# Mutating a nanobody against an HTH arsR-type domain-containing protein

The target is an HTH arsR-type domain-containing protein from Desulfurobacteriaceae.

Target sequence: MKPQEFIEALRVLSDETRIRILKILEEGPAYLCQITAVLGFSPSTVSVHMKKLKQFGFVEDRKEGIKVLFNLSEPKNENLREILKSVLREAEEFPTVKGDRIKLKEATLDRVCPLGGEGEEEEG

Starting nanobody, numbered sequentially rather than by an antibody scheme: EVQLVESGGGLVQAGGSLRLSCAASGSITGINSVGWYRQAPGKQRVVVASILRSGILQYSNSVKGRFTISRDNAKNTVYLQMNSLKPEDTAVYYCWLYDGIWTRYWGQGTQVTVSS

The predicted pose of the binder on its target:
Amino acid sequence: MKPQEFIEALRVLSDETRIRILKILEEGPAYLCQITAVLGFSPSTVSVHMKKLKQFGFVEDRKEGIKVLFNLSEPKNENLREILKSVLREAEEFPTVKGDRIKLKEATLDRVCPLGGEGEEEEG
Amino acid sequence: EVQLVESGGGLVQAGGSLRLSCAASGSITGINSVGWYRQAPGKQRVVVASILRSGILQYSNSVKGRFTISRDNAKNTVYLQMNSLKPEDTAVYYCWLYDGIWTRYWGQGTQVTVSS
Repeated sequence: MKPQEFIEALRVLSDETRIRILKILEEGPAYLCQITAVLGFSPSTVSVHMKKLKQFGFVEDRKEGIKVLFNLSEPKNENLREILKSVLREAEEFPTVKGDRIKLKEATLDRVCPLGGEGEEEEG
Repeated sequence: EVQLVESGGGLVQAGGSLRLSCAASGSITGINSVGWYRQAPGKQRVVVASILRSGILQYSNSVKGRFTISRDNAKNTVYLQMNSLKPEDTAVYYCWLYDGIWTRYWGQGTQVTVSS
């Protein structure tokens, strides 16, 4: 990994909103609308954060019809993997992370996503 | 690789109960979260219940108060107790595991059919 890429990856991890996203995904896989509902930001704001996290392999996505499911990923760089683990361990005690867990209980697909009811069509 | 086998489905009249089991071939003690989704013919899968890493229980609105998810790590099994069943609950039910990186889905599922 080039030094500038490594520094950029650290900048991505240095944002509390992105740390909160990573802690949400540590709990379980989540759709974008679930993440936005927990964080209280706009979908476009959260989408920008997700793109930054994907850039360095901290998260990945899978298409499920018109929706995108996110999960944690392991960056290829071993030192970044260890740094990520340490960041997530430190964040366990963040008041914001604890608050997000309370909200996450009710942030199910059918409650917080516009097309989250049963029988939602997949994009073909 | 961990394999999952769902069982306990069947035909039941509306108002009835079923208990689904999901047996894992390996340990689930270190698994971040577990859950159940269902898929009716021609429809997208919908997550109906889950247990998150911190122990938080989630239920969809359509099943809250009627379904109870549990896990028994010693038996490597996830359960779904389904009470007060409705025709709308008719679907193939699958369990899933999330290890923090990947969600794994296995088996053919177990069919639940609720007649009115």

All structures and outcomes here are computed predictions, plausible but untested by experiment.

## L52->K/Y98->H/I101->N

The candidate L52->K/Y98->H/I101->N scores far below the starting design, which remains the baseline. In CDR2, leucine 52 rests against target E27 and L104; lysine reaches the target's P29 backbone but leaves the hydrophobic contact. In CDR3, histidine lacks the tyrosine's hydrogen bonds to the target backbone at L25 and L72, and residue 101 loses its bond to target N71. The pose shifts, and these losses may all contribute.

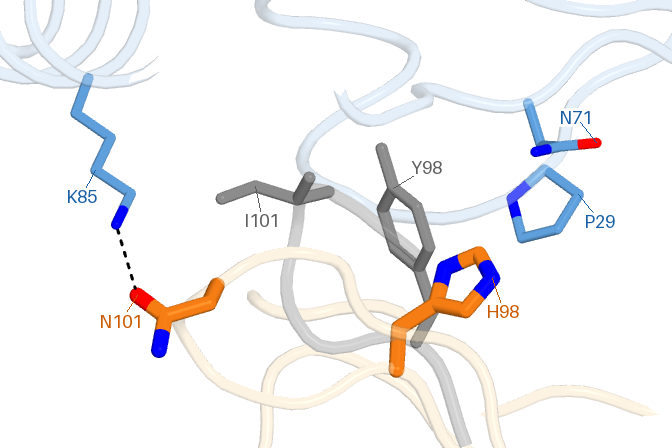
Y98->H and I101->N near target P29, N71 and K85, with the old binder laid onto the new pose (old side chains gray, new ones orange, target residues blue). Each close-up shows one of several predicted models, with close polar atoms joined by dashes; the text goes by what most predictions agree on, which may be fewer bonds.

## N32->K/L57->W

Predicted affinity falls with N32->K/L57->W. Asparagine 32 in CDR1 hydrogen-bonds to the backbone of target E26, whereas lysine finds no stable partner. Tryptophan 57 only grazes the target, as leucine does, and in the shifted pose binder Y59 loses its backbone bond to target R111.

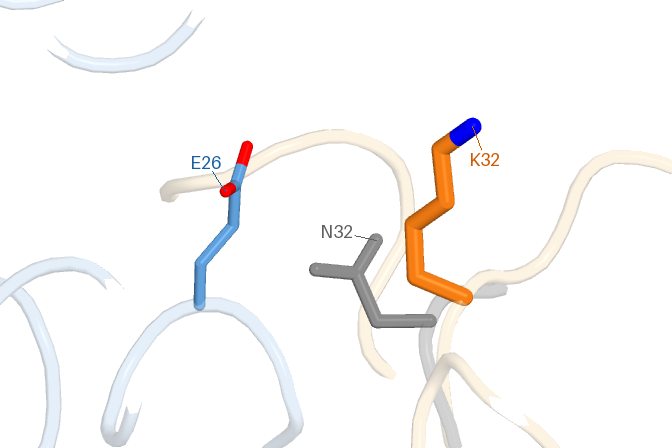
N32->K beside target E26.

## T103->R/R104->L

The modelled interface improves with T103->R/R104->L, and this candidate becomes the baseline. Binder R104 has no lasting contact, but leucine settles against target P29 and N71, while residue 103 stays peripheral. A nonpolar side chain plausibly suits the proline ring. The pose also moves, adding a bond from framework Q44 to target K67, so neither mutation can take sole credit.

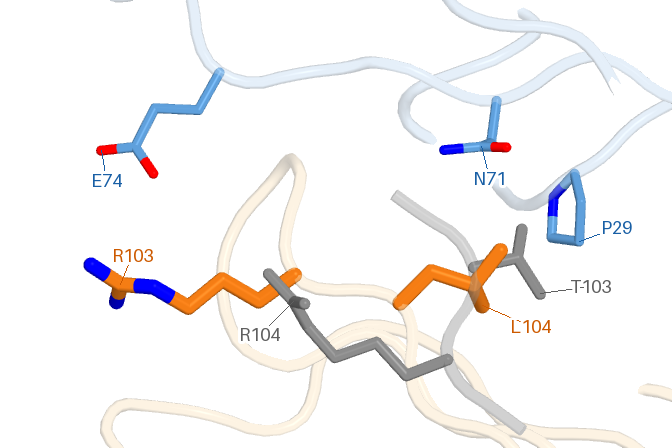
R104->L and T103->R near target P29, N71 and E74, with the old binder laid onto the new pose.

## L57->I/I101->S/W102->G

L57->I/I101->S/W102->G scores above the baseline and is carried forward. Serine 101 exchanges packing against target L72 for a hydrogen bond to target E74. Glycine 102 gives up the tryptophan's broad contact, including target L72 to P75 and L84, but its backbone bonds to target N71. Residue 57 still only brushes target K105. Binder N32 and Y59 recover bonds lost in the preceding step, so better hydrogen bonding may offset the lost packing.

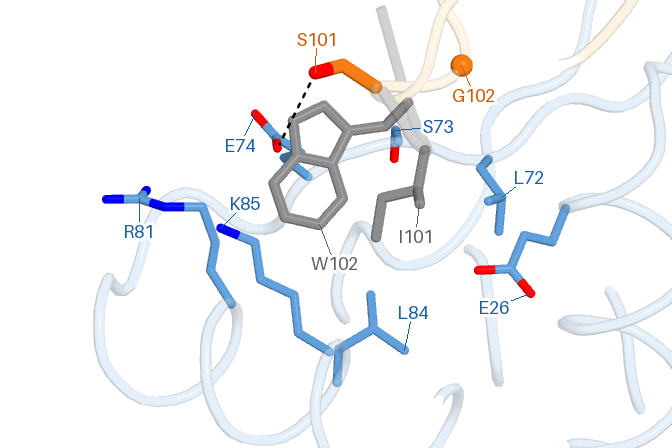
W102->G and I101->S with target residues including L72, S73, E74 and L84.

## S33->P/Y59->D/L104->V

S33->P/Y59->D/L104->V is expected to hurt greatly. Proline 33 lies against target G28 and P29 but cannot donate serine's hydrogen bond to the target's E27 backbone. The shorter valine no longer reaches target P29, and binder R53 loses its salt bridge to target E27. Aspartate 59 gains a salt bridge with target R111, which evidently does not compensate.

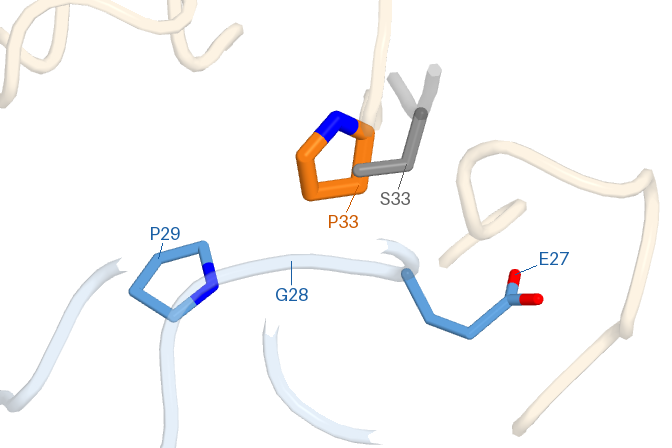
S33->P beside target E27, G28 and P29.

## S33->L/S101->N

With S33->L/S101->N, the modelled interface deteriorates sharply. Each serine makes a hydrogen bond that its replacement lacks: residue 33 to the backbone of target E27, and residue 101 to target E74. Binder R53 also loses salt bridges to target E27 and E92, suggesting that the disturbance spreads into CDR2.

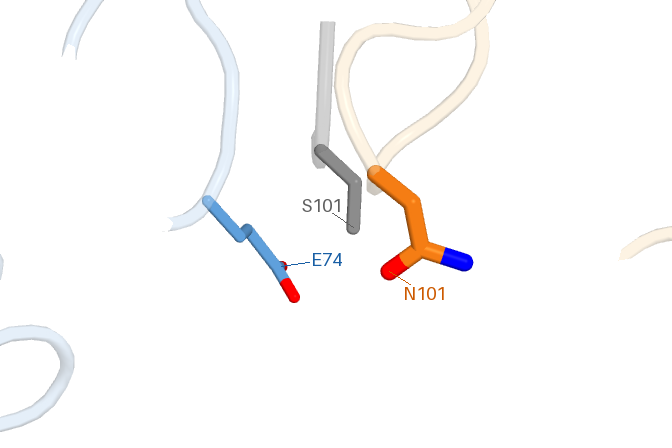
S101->N beside target E74.

## N32->L/L52->D/S54->G

N32->L/L52->D/S54->G scores far below the baseline. No reliable pose emerges, so only the old contacts offer clues. The mutations remove the side chains that hydrogen-bond to target E26 and E27, and put a negative charge where leucine lies against target E27. Repulsion between the carboxylates is one possible cause.

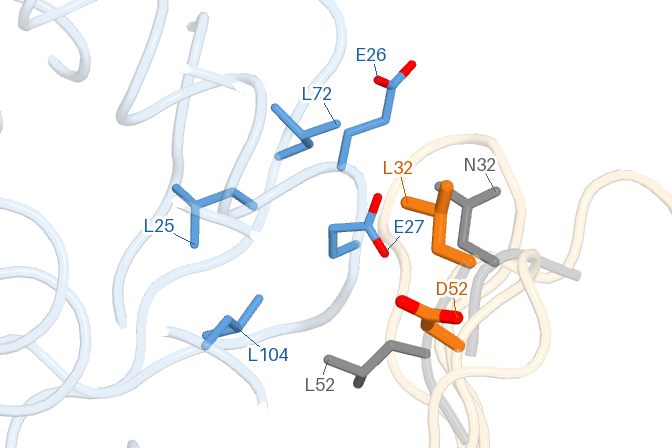
L52->D and N32->L laid onto the earlier design's pose, near target E26, E27 and L104.

## S101->G/L104->W

Predicted affinity falls steeply with S101->G/L104->W. Glycine loses the bond to target E74, while tryptophan keeps target P29 and extends to R62 and L69. Despite this wider contact, binder S33 and Y98 lose their bonds to the target backbone at E27 and L25, respectively. The added bulk may unsettle neighbouring interactions.

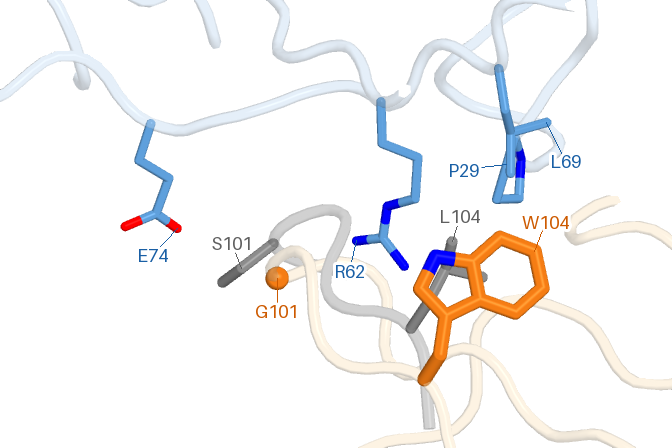
L104->W and S101->G with target P29, R62, L69 and E74.

## S33->Y/S54->Y

The pair S33->Y/S54->Y is expected to hurt severely. Both serines hydrogen-bond to target E27 in the baseline, and the candidate cannot be placed with confidence. Tyrosine retains a hydroxyl but carries it at the end of a large ring, probably too far out for this close approach.

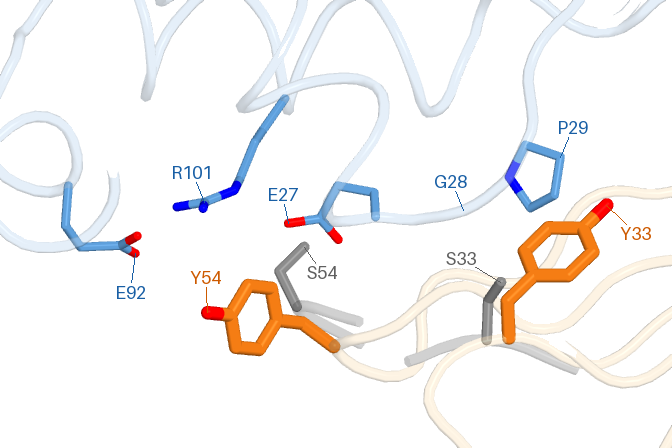
S33->Y and S54->Y with target E27, G28, P29, E92 and R101.

## S33->T/L52->F

S33->T/L52->F scores far below the baseline. The local contacts do not explain this: threonine keeps the bond to the target's E27 backbone, and phenylalanine still meets target E27 and L104. Elsewhere, binder N32, Q58 and Y59 lose interactions, hinting that larger side chains here alter how the loops sit.

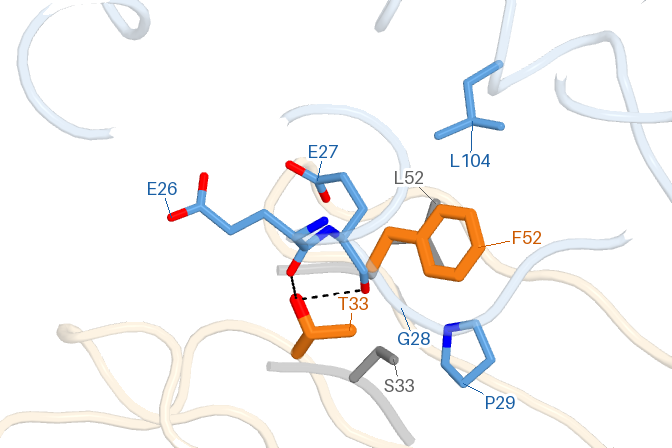
L52->F and S33->T near target E26 to P29 and target L104.

## Q58->W/Y98->W

For Q58->W/Y98->W, predicted affinity falls a long way. In the baseline, glutamine 58 bonds to the backbone of target L104, and tyrosine 98 to that of target L25 and L72. Bulky indole rings may be unable to reproduce this geometry, although there is no dependable pose in which to check.

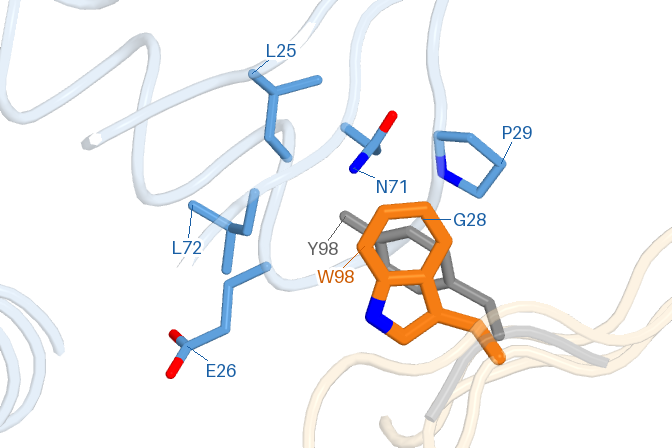
Y98->W laid onto the earlier design's pose, near target L25, P29, N71 and L72.

## R53->K/Y59->F

The modelled interface deteriorates with R53->K/Y59->F. Arginine 53 forms salt bridges with target E26, E27 and E92, whereas lysine retains only the bridge to E26. The broad guanidinium group seems better able to span this acidic cluster, even with the target's positive K23 and R101 nearby. Residue 59 also loses its backbone bond to target R111.

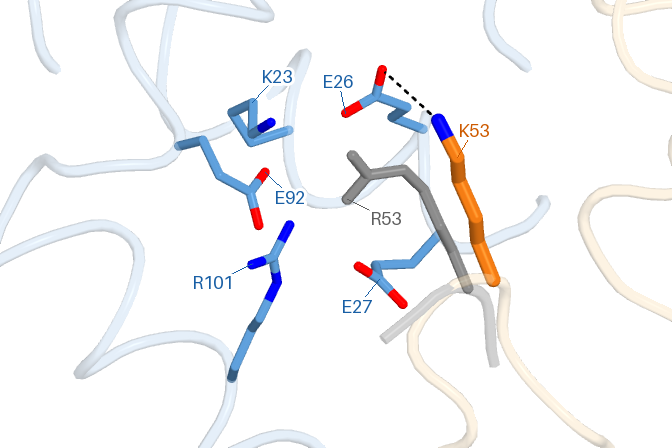
R53->K among target K23, E26, E27, E92 and R101.

## L52->R/G102->I

L52->R/G102->I is expected to hurt badly. Arginine gains hydrogen bonds to the target backbone at G28 and P29 but abandons target L104. Isoleucine meets target L72 and lacks glycine's backbone bond to target N71. As with lysine earlier, new polar contacts from position 52 appear a poor exchange for the fit of leucine.

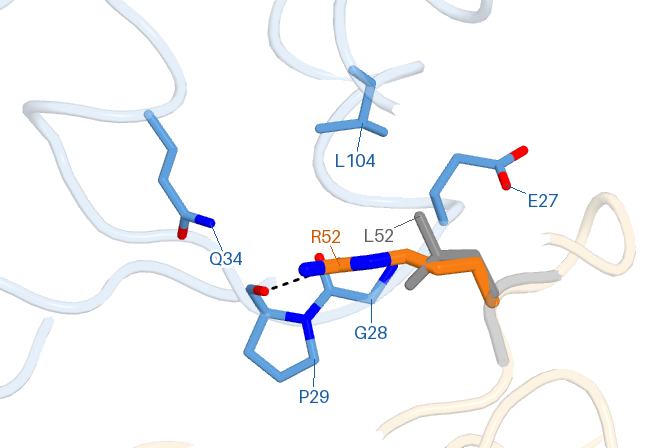
L52->R with target E27, G28, P29, Q34 and L104.

## Y98->R/G102->W

Predicted affinity rises with Y98->R/G102->W, making this candidate the baseline. Like tyrosine, arginine 98 lies along target G28 and P29 and bonds to the target's L25 backbone. It drops the bond to target L72 but adds bonds to the target's E26 backbone and N71, as befits a long hydrogen-bond donor. The restored tryptophan covers target L72 to E74, L84 and L88 while keeping the backbone bond to N71. Together these gains seem to outweigh bonds lost by binder N32, S33 and R53.

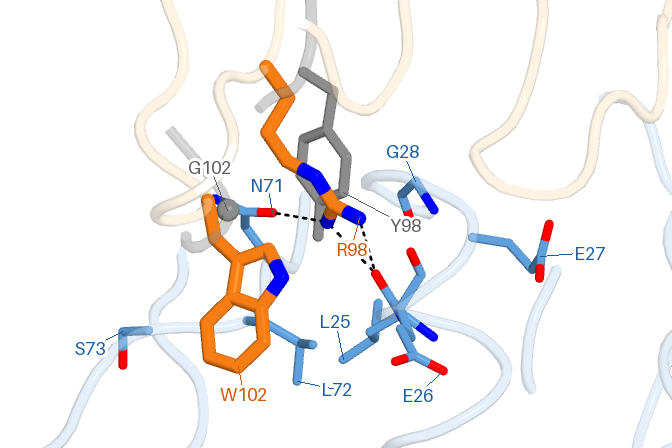
Y98->R and G102->W near target L25 to G28 and N71 to S73.

## L52->K/I56->L/S101->K

The candidate L52->K/I56->L/S101->K scores below the baseline. Lysine 52 loses contact with target L104, and leucine 56 keeps target K105 but leaves target R101. The backbone bonds from binder I57 and Y59 also disappear. Lysine 101 rests against target E74 without a salt bridge, apparently too little to offset the losses along CDR2.

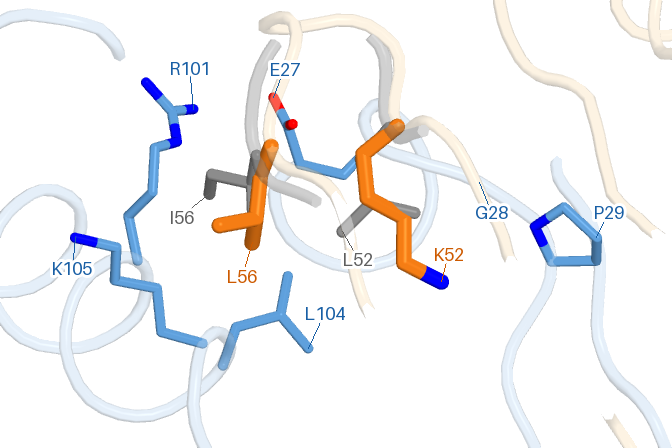
I56->L and L52->K with target residues including E27, R101, L104 and K105.

## I57->L/R98->L

I57->L/R98->L is expected to hurt. Leucine 98 has no side-chain donors and only skims the surface to which arginine bonds. Residue 57 loses its backbone bond to target K105, as binder W102 does to target N71. Binder N32, S33 and R53 regain their earlier bonds, but this does not make up the difference.

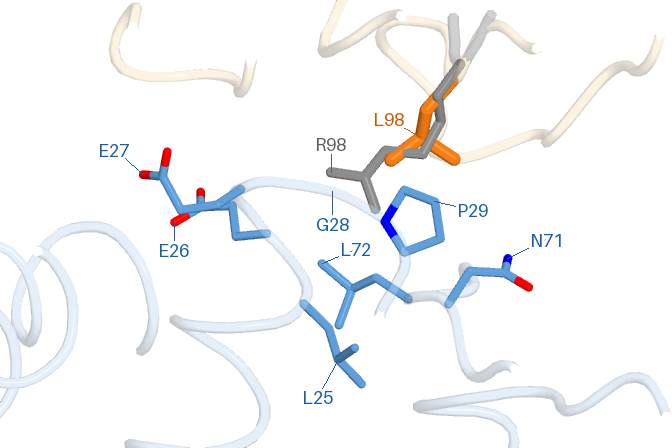
R98->L beside target L25 to P29, N71 and L72.

## S54->E/R98->Y

The modelled interface deteriorates greatly with S54->E/R98->Y. Glutamate loses the serine's bonds to target E27 and brings a negative charge near target E92. The pose shifts, separating binder L52 from target L104. Tyrosine 98 recovers its bonds to the target backbone at L25 and L72. Because earlier baselines accommodate that tyrosine, glutamate is the likelier main cause, though it is not tested alone.

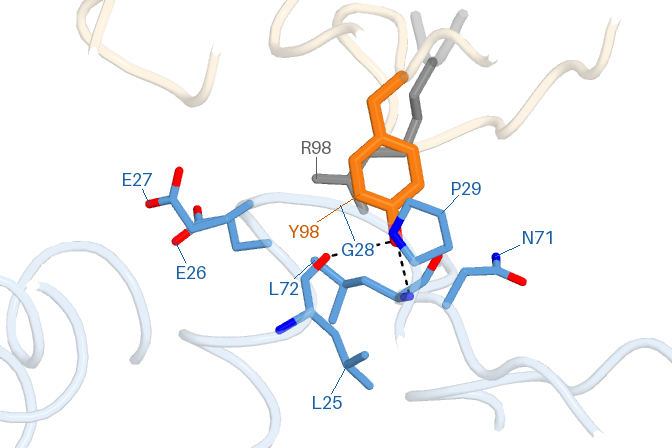
R98->Y beside target L25 to P29, N71 and L72.

## The final design: L57->I/Y98->R/I101->S/T103->R/R104->L

The best design is the baseline established by Y98->R/G102->W, in which position 102 has returned to its original tryptophan. It scores far above the starting nanobody, and its interface is predicted with confidence.

Final sequence: EVQLVESGGGLVQAGGSLRLSCAASGSITGINSVGWYRQAPGKQRVVVASILRSGIIQYSNSVKGRFTISRDNAKNTVYLQMNSLKPEDTAVYYCWLRDGSWRLYWGQGTQVTVSS

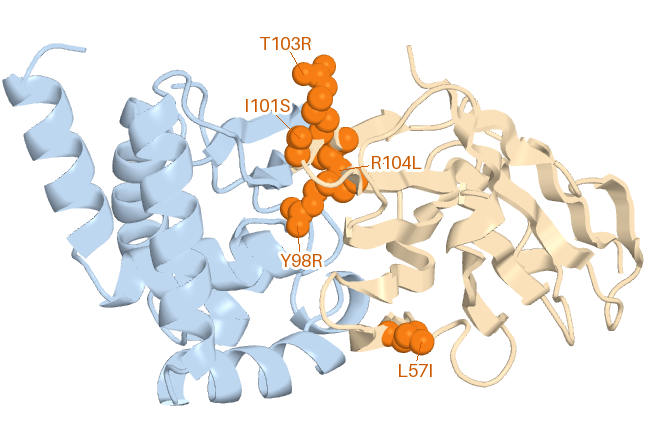
The whole final complex, with the target pale blue, the binder pale orange and side chains that differ from the start as orange spheres.

## What this target wants from a binder

The predictions favor a binder that grips the target's E26 to P29 segment with both CDR2 and CDR3. Since every candidate combines mutations, preferences at individual positions remain inferences.

In CDR2, they favor arginine at 53 for the target's glutamate cluster, a small hydrogen-bonding serine at 54, and leucine at 52 against target E27 and L104. Binder I56, I57, Q58 and Y59, with framework N61, continue along the target from R101 to R111 through packing and hydrogen bonds that often involve the backbone.

In CDR3, they favor a long donor at 98, preferably arginine, to reach the target backbone around L25. Leucine suits binder position 104 against target P29. Alongside R98, tryptophan at 102 covers target L72, L84 and L88, although glycine is also tolerated in an earlier baseline.

The predictions argue against acidic residues at binder 52 or 54, replacing S33, and added bulk or charge at 52. Even conservative exchanges appear in lower-scoring candidates, and a new contact is worth having only when weighed against those it displaces elsewhere.